# Varying a nanobody against a DivIVA domain-containing protein

The target was a DivIVA domain-containing protein from Micromonosporaceae.

Target sequence: MSRDFVVVLRGYNRAEVDQVVALAEEALASGNSVSQAAARTAISEAGFSVALRGYDRGEVDQELARLLEKLG

Starting nanobody, numbered sequentially rather than by an antibody scheme: QLQLVESGGGLVQAGGSLRLSCTASGFARRMGWFRQGPGKEREFVASINSYSGSTYYADSVKGRFTISRDNAKNTLYLQMNSLKSEDTAVYYCAATNSWGPRDENEFDYWGKGTRVTVSS

Here is the predicted structure of the unmutated complex.
Amino acid sequence: MSRDFVVVLRGYNRAEVDQVVALAEEALASGNSVSQAAARTAISEAGFSVALRGYDRGEVDQELARLLEKLG
Amino acid sequence: QLQLVESGGGLVQAGGSLRLSCTASGFARRMGWFRQGPGKEREFVASINSYSGSTYYADSVKGRFTISRDNAKNTLYLQMNSLKSEDTAVYYCAATNSWGPRDENEFDYWGKGTRVTVSS
Repeated sequence: MSRDFVVVLRGYNRAEVDQVVALAEEALASGNSVSQAAARTAISEAGFSVALRGYDRGEVDQELARLLEKLG
Repeated sequence: QLQLVESGGGLVQAGGSLRLSCTASGFARRMGWFRQGPGKEREFVASINSYSGSTYYADSVKGRFTISRDNAKNTLYLQMNSLKSEDTAVYYCAATNSWGPRDENEFDYWGKGTRVTVSS
């Protein structure tokens, strides 16, 4: 099920978050070990810019931690 | 909330070595060390990404200090070699589980600090 994050003032850049989450979800759906390793690296090294209207930081942080557990 | 406890500070002669430890009550995505010398602003010393192991150092400590992490013990270390009087400071452990911008302002959890005094 795709995840809808709450939009708040000074949240994480939505496009940056969407790109990383989509990569991770596609990797998990495929089961491909190469793409899962790439997704794990992308999440591990990511640092999102802050946007005037962006995703709630807490919700994104929780979801990325969950995705890393699934990828790891 | 994540709690951080530093230890290992003390008095050491210039040229000497000291190892600081920081025990975390749980997993932290990034951990680091900061320091504040007498009459100075707090400054970045070193950090480590717990997933990748990537490390970063302030120019003033490169080649002398080594940051490392024991994932099994949730413990962060700072090995300080070739100590100088200007390394005298209170050293703080810091940590975050956020995916914010990669800069020192993202650290959410801080220890109380451990004092390091380097005598000549």

Every structure and binding outcome here came from computation, not from experiment.

## 1. S98Y and G100P

The first variant changed binder residues S98, which grazed target Y12 and D61, and G100, whose backbone hydrogen-bonded to Y12. Together, S98Y and G100P left the nanobody a far weaker predicted binder, so the starting design remained the incumbent, the best so far. No reliable binding arrangement emerged, and the pair alone could not show how the blame divided.

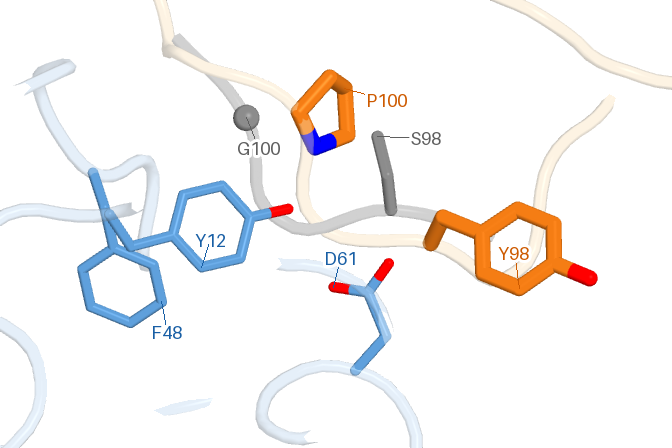
S98Y and G100P near target Y12, F48 and D61, with old side chains in gray, new ones in orange and target residues in blue. These views use one predicted model apiece and draw its polar contacts as dashes; the discussion ignores those that don't recur across predictions.

## 2. W99F

Binder W99 nestled among target Y12, I43, A46, F48, D61, L64 and L68. Its backbone hydrogen-bonded to Y12, D61 and F48, and its side chain to the I43 backbone. Carrying W99F, the binder was impaired in predicted binding relative to the incumbent.

Phenylalanine kept the bonds made by its own backbone but lost the I43 bond and the packing against A46 and L68, probably because it is smaller and has no ring NH. A new salt bridge between binder E104 and target R57 did not make up the difference.

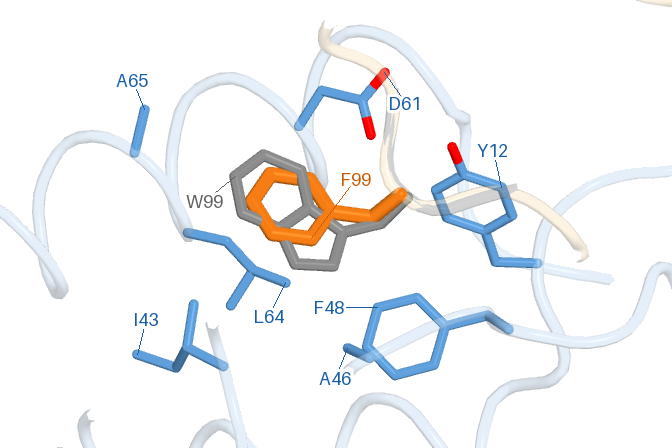
W99F among target Y12, I43, A46, F48, D61, L64 and A65.

## 3. G100S

G100S put a small polar side chain on the glycine that bonded to target Y12. The outcome was a large loss of predicted binding, with no dependable placement on the target. Glycine allows tight spacing and unusual backbone angles, and this loop may have needed either.

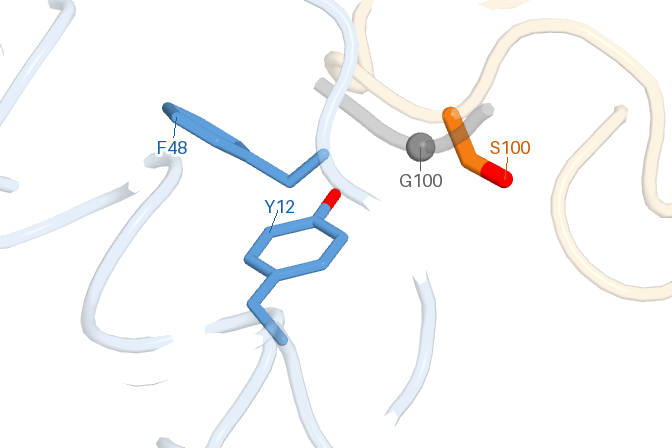
G100S beside target Y12 and F48.

## 4. R29N and S98N

Binder R29 hydrogen-bonded to the target backbone at S44 and A46, while S98 lay at the edge of target Y12 and D61. Making both asparagine left the nanobody a much weaker binder in the prediction. The complex was too uncertain to interpret. Asparagine may have lacked arginine's reach, but the mutations were not separated.

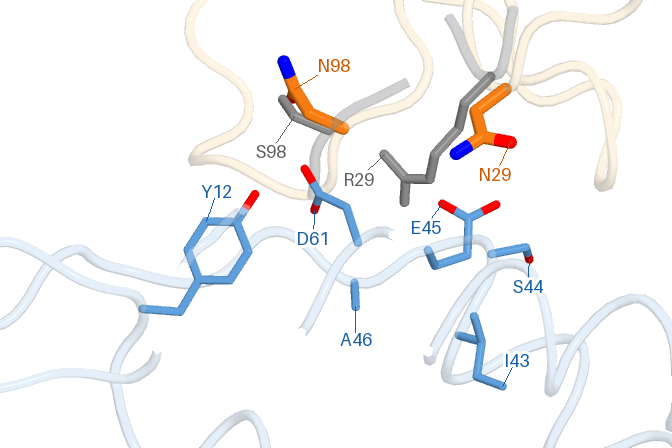
R29N and S98N with target Y12, S44, A46 and D61.

## 5. Y51H

Binder Y51 rested against target S44 and L68. With Y51H, predicted binding was essentially unchanged from the incumbent, which stayed in place. Histidine kept only the L68 contact, suggesting that packing against S44 was dispensable here.

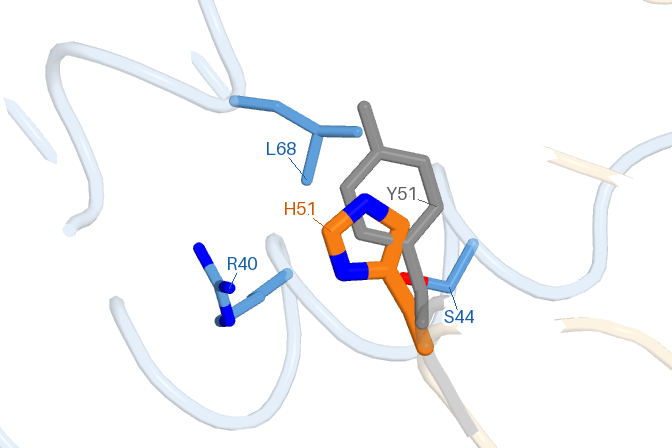
Y51H near target R40, S44 and L68.

## 6. N97G

Binder N97 made only glancing contact with target D61. The computed outcome of N97G was a loss of binding. Glycine brushed D61 just as lightly, so the contacts did not explain the drop.

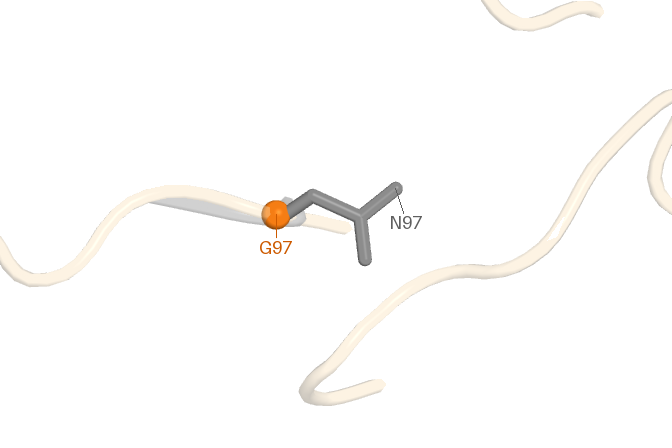
N97G, with no target residue close enough to be drawn.

## 7. Y51L

Y51L swapped the ring lying against target S44 and L68 for a branched hydrocarbon. It left the nanobody an about equally good predicted binder and was not carried forward. Leucine kept S44 and gave up L68, the reverse of histidine, so neither contact seemed essential by itself.

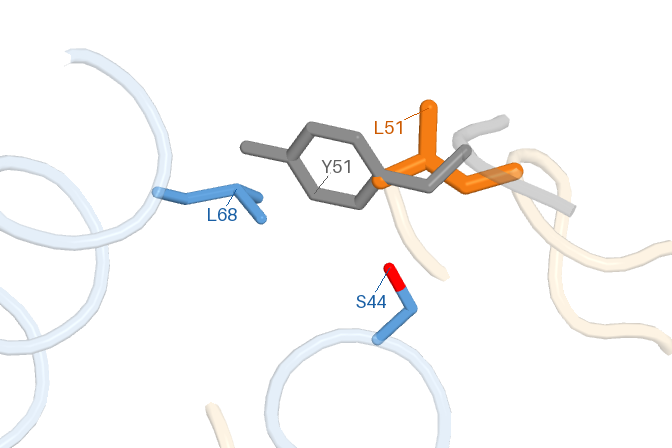
Y51L beside target S44 and L68.

## 8. R29Y and N97V

This variant replaced the arginine bonded to the target backbone at S44 and A46, along with the asparagine skimming target D61. Carrying R29Y and N97V, the binder was expected to bind less well than the incumbent. Its position on the target was uncertain, leaving no trustworthy contacts to explain the loss.

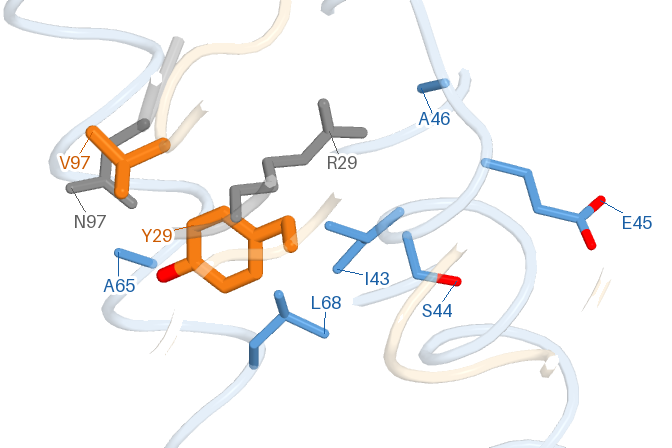
R29Y and N97V with target I43 through A46, A65 and L68.

## 9. G100P

G100P, now alone, replaced the glycine whose backbone bonded to target Y12. The result was a loss of modelled binding. Proline made only faint contact with target Y12, G47 and F48. The Y12 bond disappeared, as did the one from binder R29 to target A46. As with serine, the loop may have been unable to adopt the shape that glycine allowed.

The penalty was smaller than in variant 1, suggesting that S98Y had added harm there.

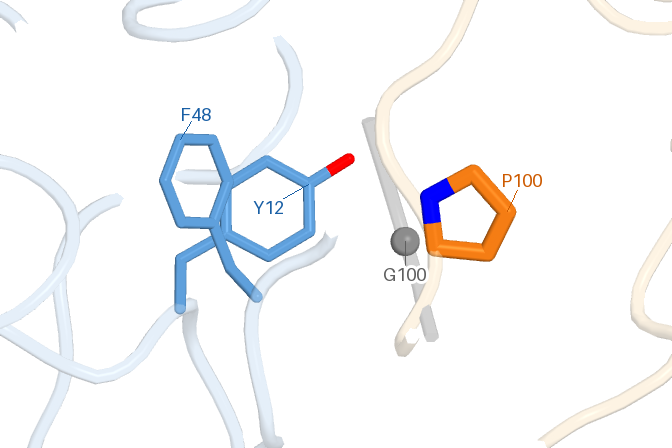
G100P beside target Y12 and F48.

## 10. R29Y

R29Y by itself removed the arginine that reached the target backbone at S44 and A46. It left the nanobody a weaker predicted binder. Tyrosine found no lasting contact with the target. Arginine's flexible chain and hydrogen-bond donors probably suited those backbone carbonyls better than a stiff ring did.

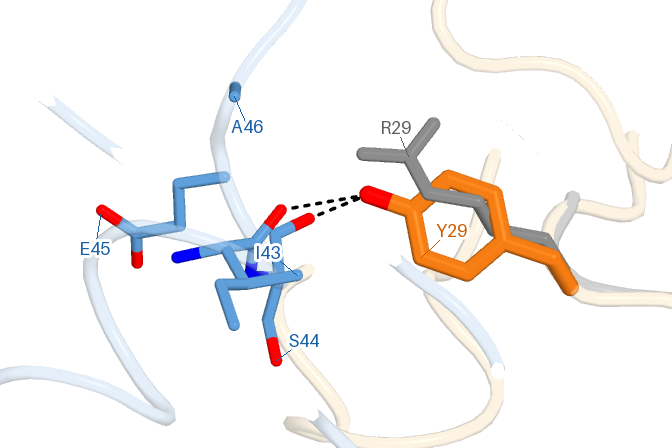
R29Y near target I43, S44, E45 and A46.

## 11. R30S and S54D

Binder R30 lightly touched target A46, and binder S54 did the same at target E45. With R30S and S54D, the binder was severely impaired in computed binding against the incumbent, and no convincing complex formed. An aspartate near E45 may have caused charge repulsion, though neither mutation was tried alone.

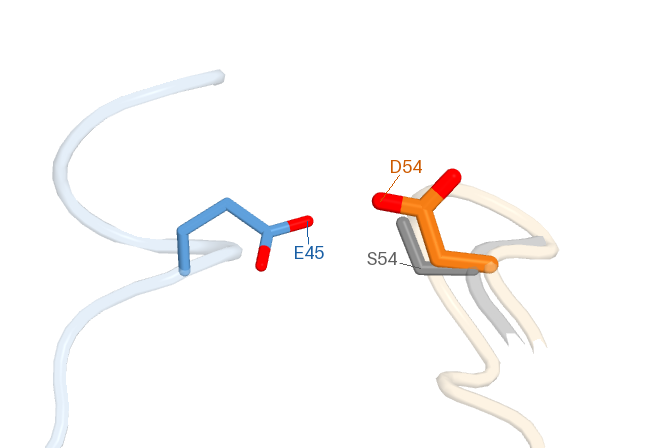
S54D near target E45, with the variant laid onto the earlier design's pose.

## 12. G100A

G100A added a methyl group to the glycine bonded to target Y12. The outcome was a steep loss of predicted binding, without a reliable docking position. Serine, proline and alanine had all fared worse, pointing to a need for glycine itself. The contacts did not reveal why proline cost the least.

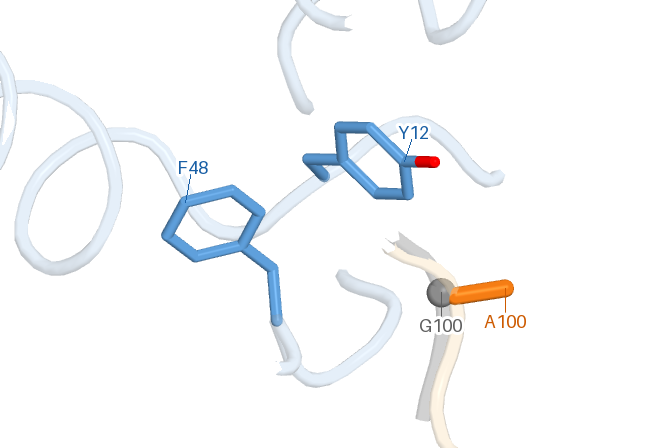
G100A beside target Y12 and F48.

## 13. P101Y and D103E

Binder P101 lay against target F48 and V50, while binder D103 had no consistent partner. P101Y and D103E left the nanobody a stronger predicted binder, and this variant became the incumbent.

Y101 settled against target G47 and F48, while E103 covered V50 and formed a salt bridge with target R10. Elsewhere, binder R30 gained a hydrogen bond to the target's A46 backbone, and binder E106 came to rest against target R57. In exchange, the binder lost the bonds from R29 to target A46 and from S52 to target E45, plus Y51's contact with target L68.

Glutamate's extra length plausibly brought its charge within reach of R10, and tyrosine offered the target loop a broad face. Neither could be given sole credit.

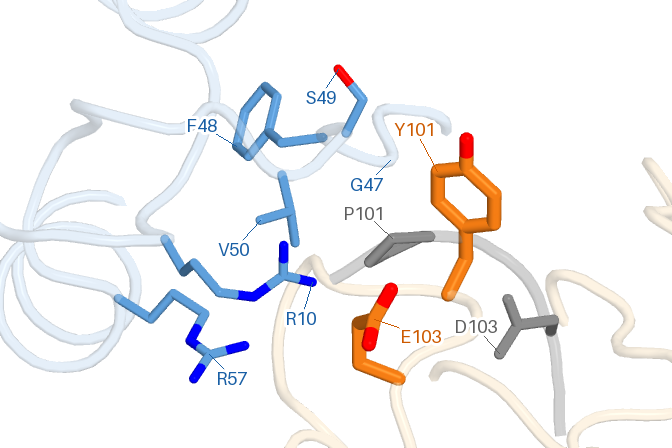
P101Y and D103E with target R10, G47 through V50, and R57.

## 14. E106Q

Binder E106 leaned on target R57 and formed a salt bridge with it. Carrying E106Q, the binder fell below the new incumbent in predicted binding. Glutamine only skimmed target Y12, F48, V50 and R57, and binder W99 lost its backbone bond to target D61. Since glutamine closely matches glutamate in size, the missing charge was the likely cause.

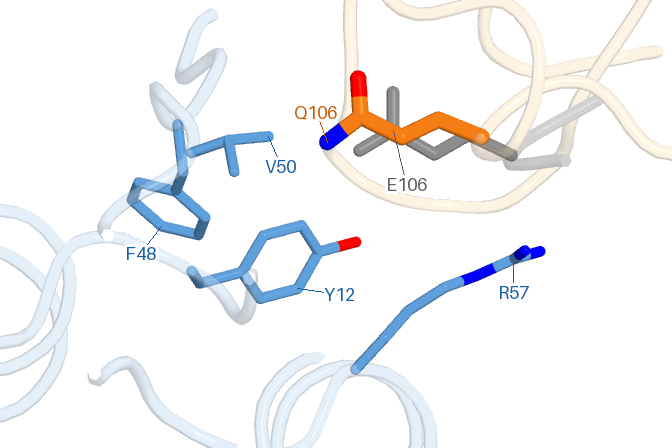
E106Q near target Y12, F48, V50 and R57.

## 15. W99I

W99I replaced the tryptophan that hydrogen-bonded to the target's I43 backbone and sat among Y12, F48, L64 and their neighbors. The computed outcome was a large loss of binding, and the nanobody could not be placed with any certainty. Taken with W99F, this suggested that being hydrophobic was not enough, and that the site favored a large, flat ring able to donate a hydrogen bond.

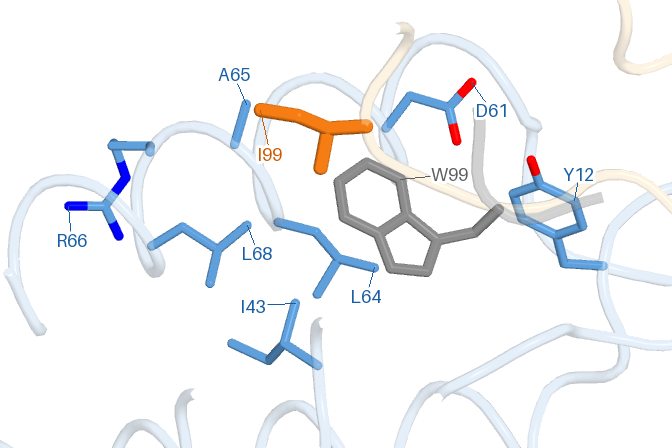
W99I among target Y12, I43, D61, L64 and L68, with the variant laid onto the earlier design's pose.

## 16. N105D

Binder N105 was in marginal contact with target R57. N105D made the nanobody a stronger binder in the prediction and joined P101Y and D103E in the incumbent. Aspartate formed a salt bridge with R57. This mirrored E106Q: at both positions an acid outperformed its matching amide, probably by complementing the arginine's positive charge.

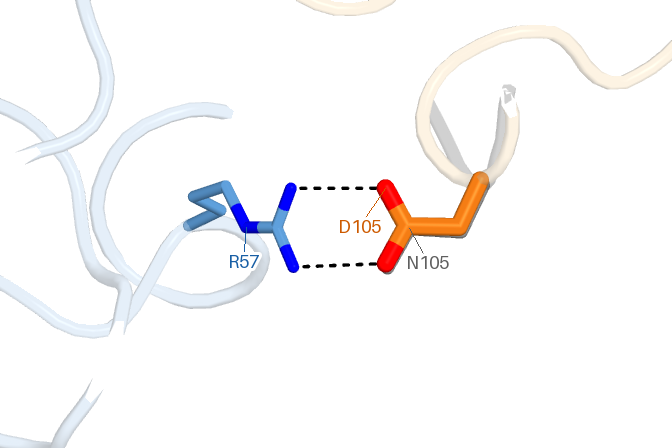
N105D beside target R57.

## 17. R29Q and Y101L

In the incumbent, R29 bonded to the target's S44 backbone, and Y101 lay across target G47, F48 and S49. With R29Q and Y101L, the binder was greatly impaired in predicted binding and had no well-defined position on the target. Losing arginine's reach, tyrosine's flat surface or both could have been responsible.

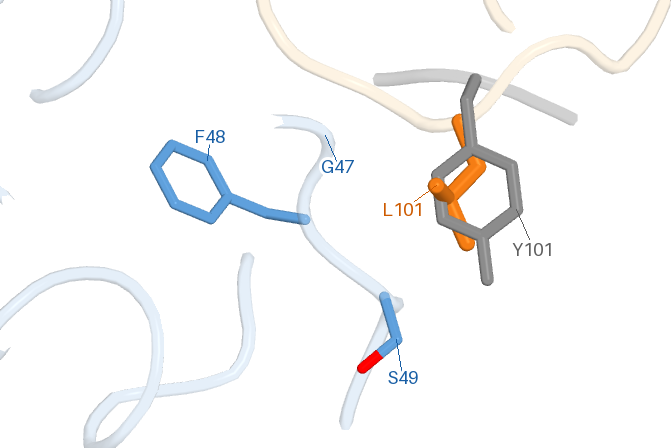
Y101L near target G47, F48 and S49.

## 18. R30Y

Binder R30 hydrogen-bonded to the target backbone at A46. The outcome of R30Y was a gain in predicted binding, and the variant became the incumbent.

Tyrosine kept the A46 bond, added one to the target's G47 backbone and pressed against that glycine. Binder N49 also traded its bond to the target's S44 backbone for packing against E45. Because glycine leaves the backbone exposed, G47 probably made a good seat for an aromatic ring.

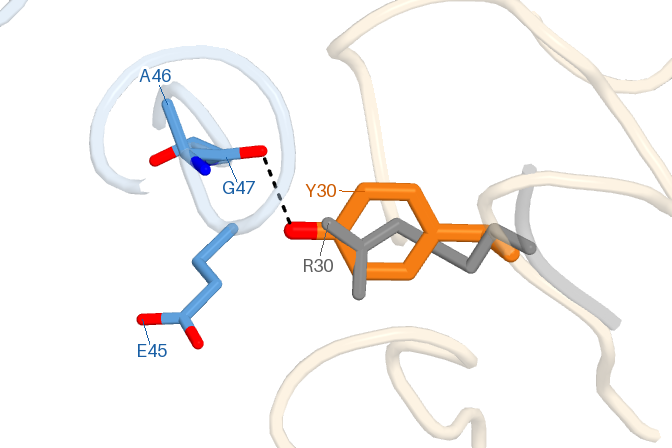
R30Y beside target E45, A46 and G47.

## 19. Y30D and S98Q

This variant changed the tyrosine bonded to target A46 and G47, and the serine grazing target Y12 and D61. Y30D and S98Q left the nanobody a far weaker predicted binder, with no credible bound arrangement, and the incumbent stood. Aspartate has no ring and cannot normally donate a side-chain hydrogen bond, while glutamine may have crowded position 98. Their shares of the loss were unknown.

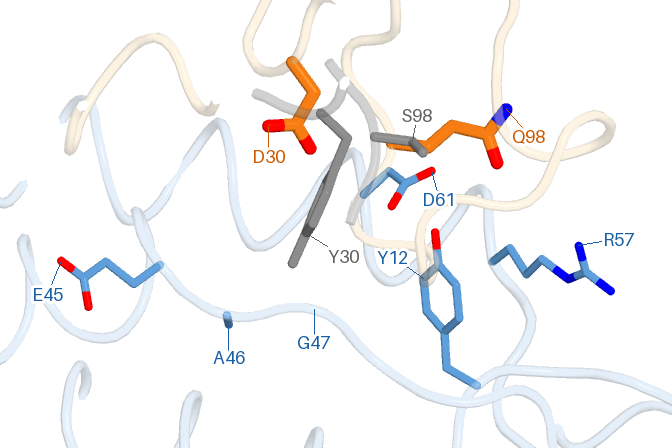
Y30D and S98Q with target Y12, E45, A46, G47, R57 and D61.

## The final design

The best design was variant 18, carrying R30Y, P101Y, D103E and N105D. Its predicted binding was far better than the start's, and its interface was modelled with confidence.

Final sequence: QLQLVESGGGLVQAGGSLRLSCTASGFARYMGWFRQGPGKEREFVASINSYSGSTYYADSVKGRFTISRDNAKNTLYLQMNSLKSEDTAVYYCAATNSWGYREEDEFDYWGKGTRVTVSS

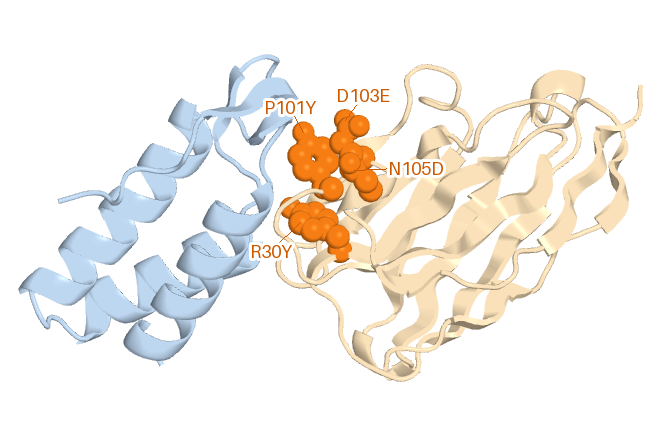
The final complex, with the target in pale blue, the binder in pale orange and side chains that differ from the start as orange spheres.

## What this target wants from a binder

The predictions favored tryptophan at binder position 99, set among target Y12, I43, F48, L64 and L68, followed by glycine at 100. Along the target backbone from S44 to S49, they favored arginine at 29 for hydrogen bonding and tyrosines at 30 and 101 for flat packing. Acids suited the target's arginines, with binder D105 and E106 meeting R57 and E103 meeting R10, although Y101 and E103 showed their benefit only as a pair.

Binder position 51 tolerated histidine or leucine. The predictions argued against shrinking W99, giving position 100 a side chain, replacing R29 or N97, or neutralizing E106. Larger residues at 98, serine or aspartate at 30, and aspartate at 54 also deserved caution, though each was tried only alongside another mutation.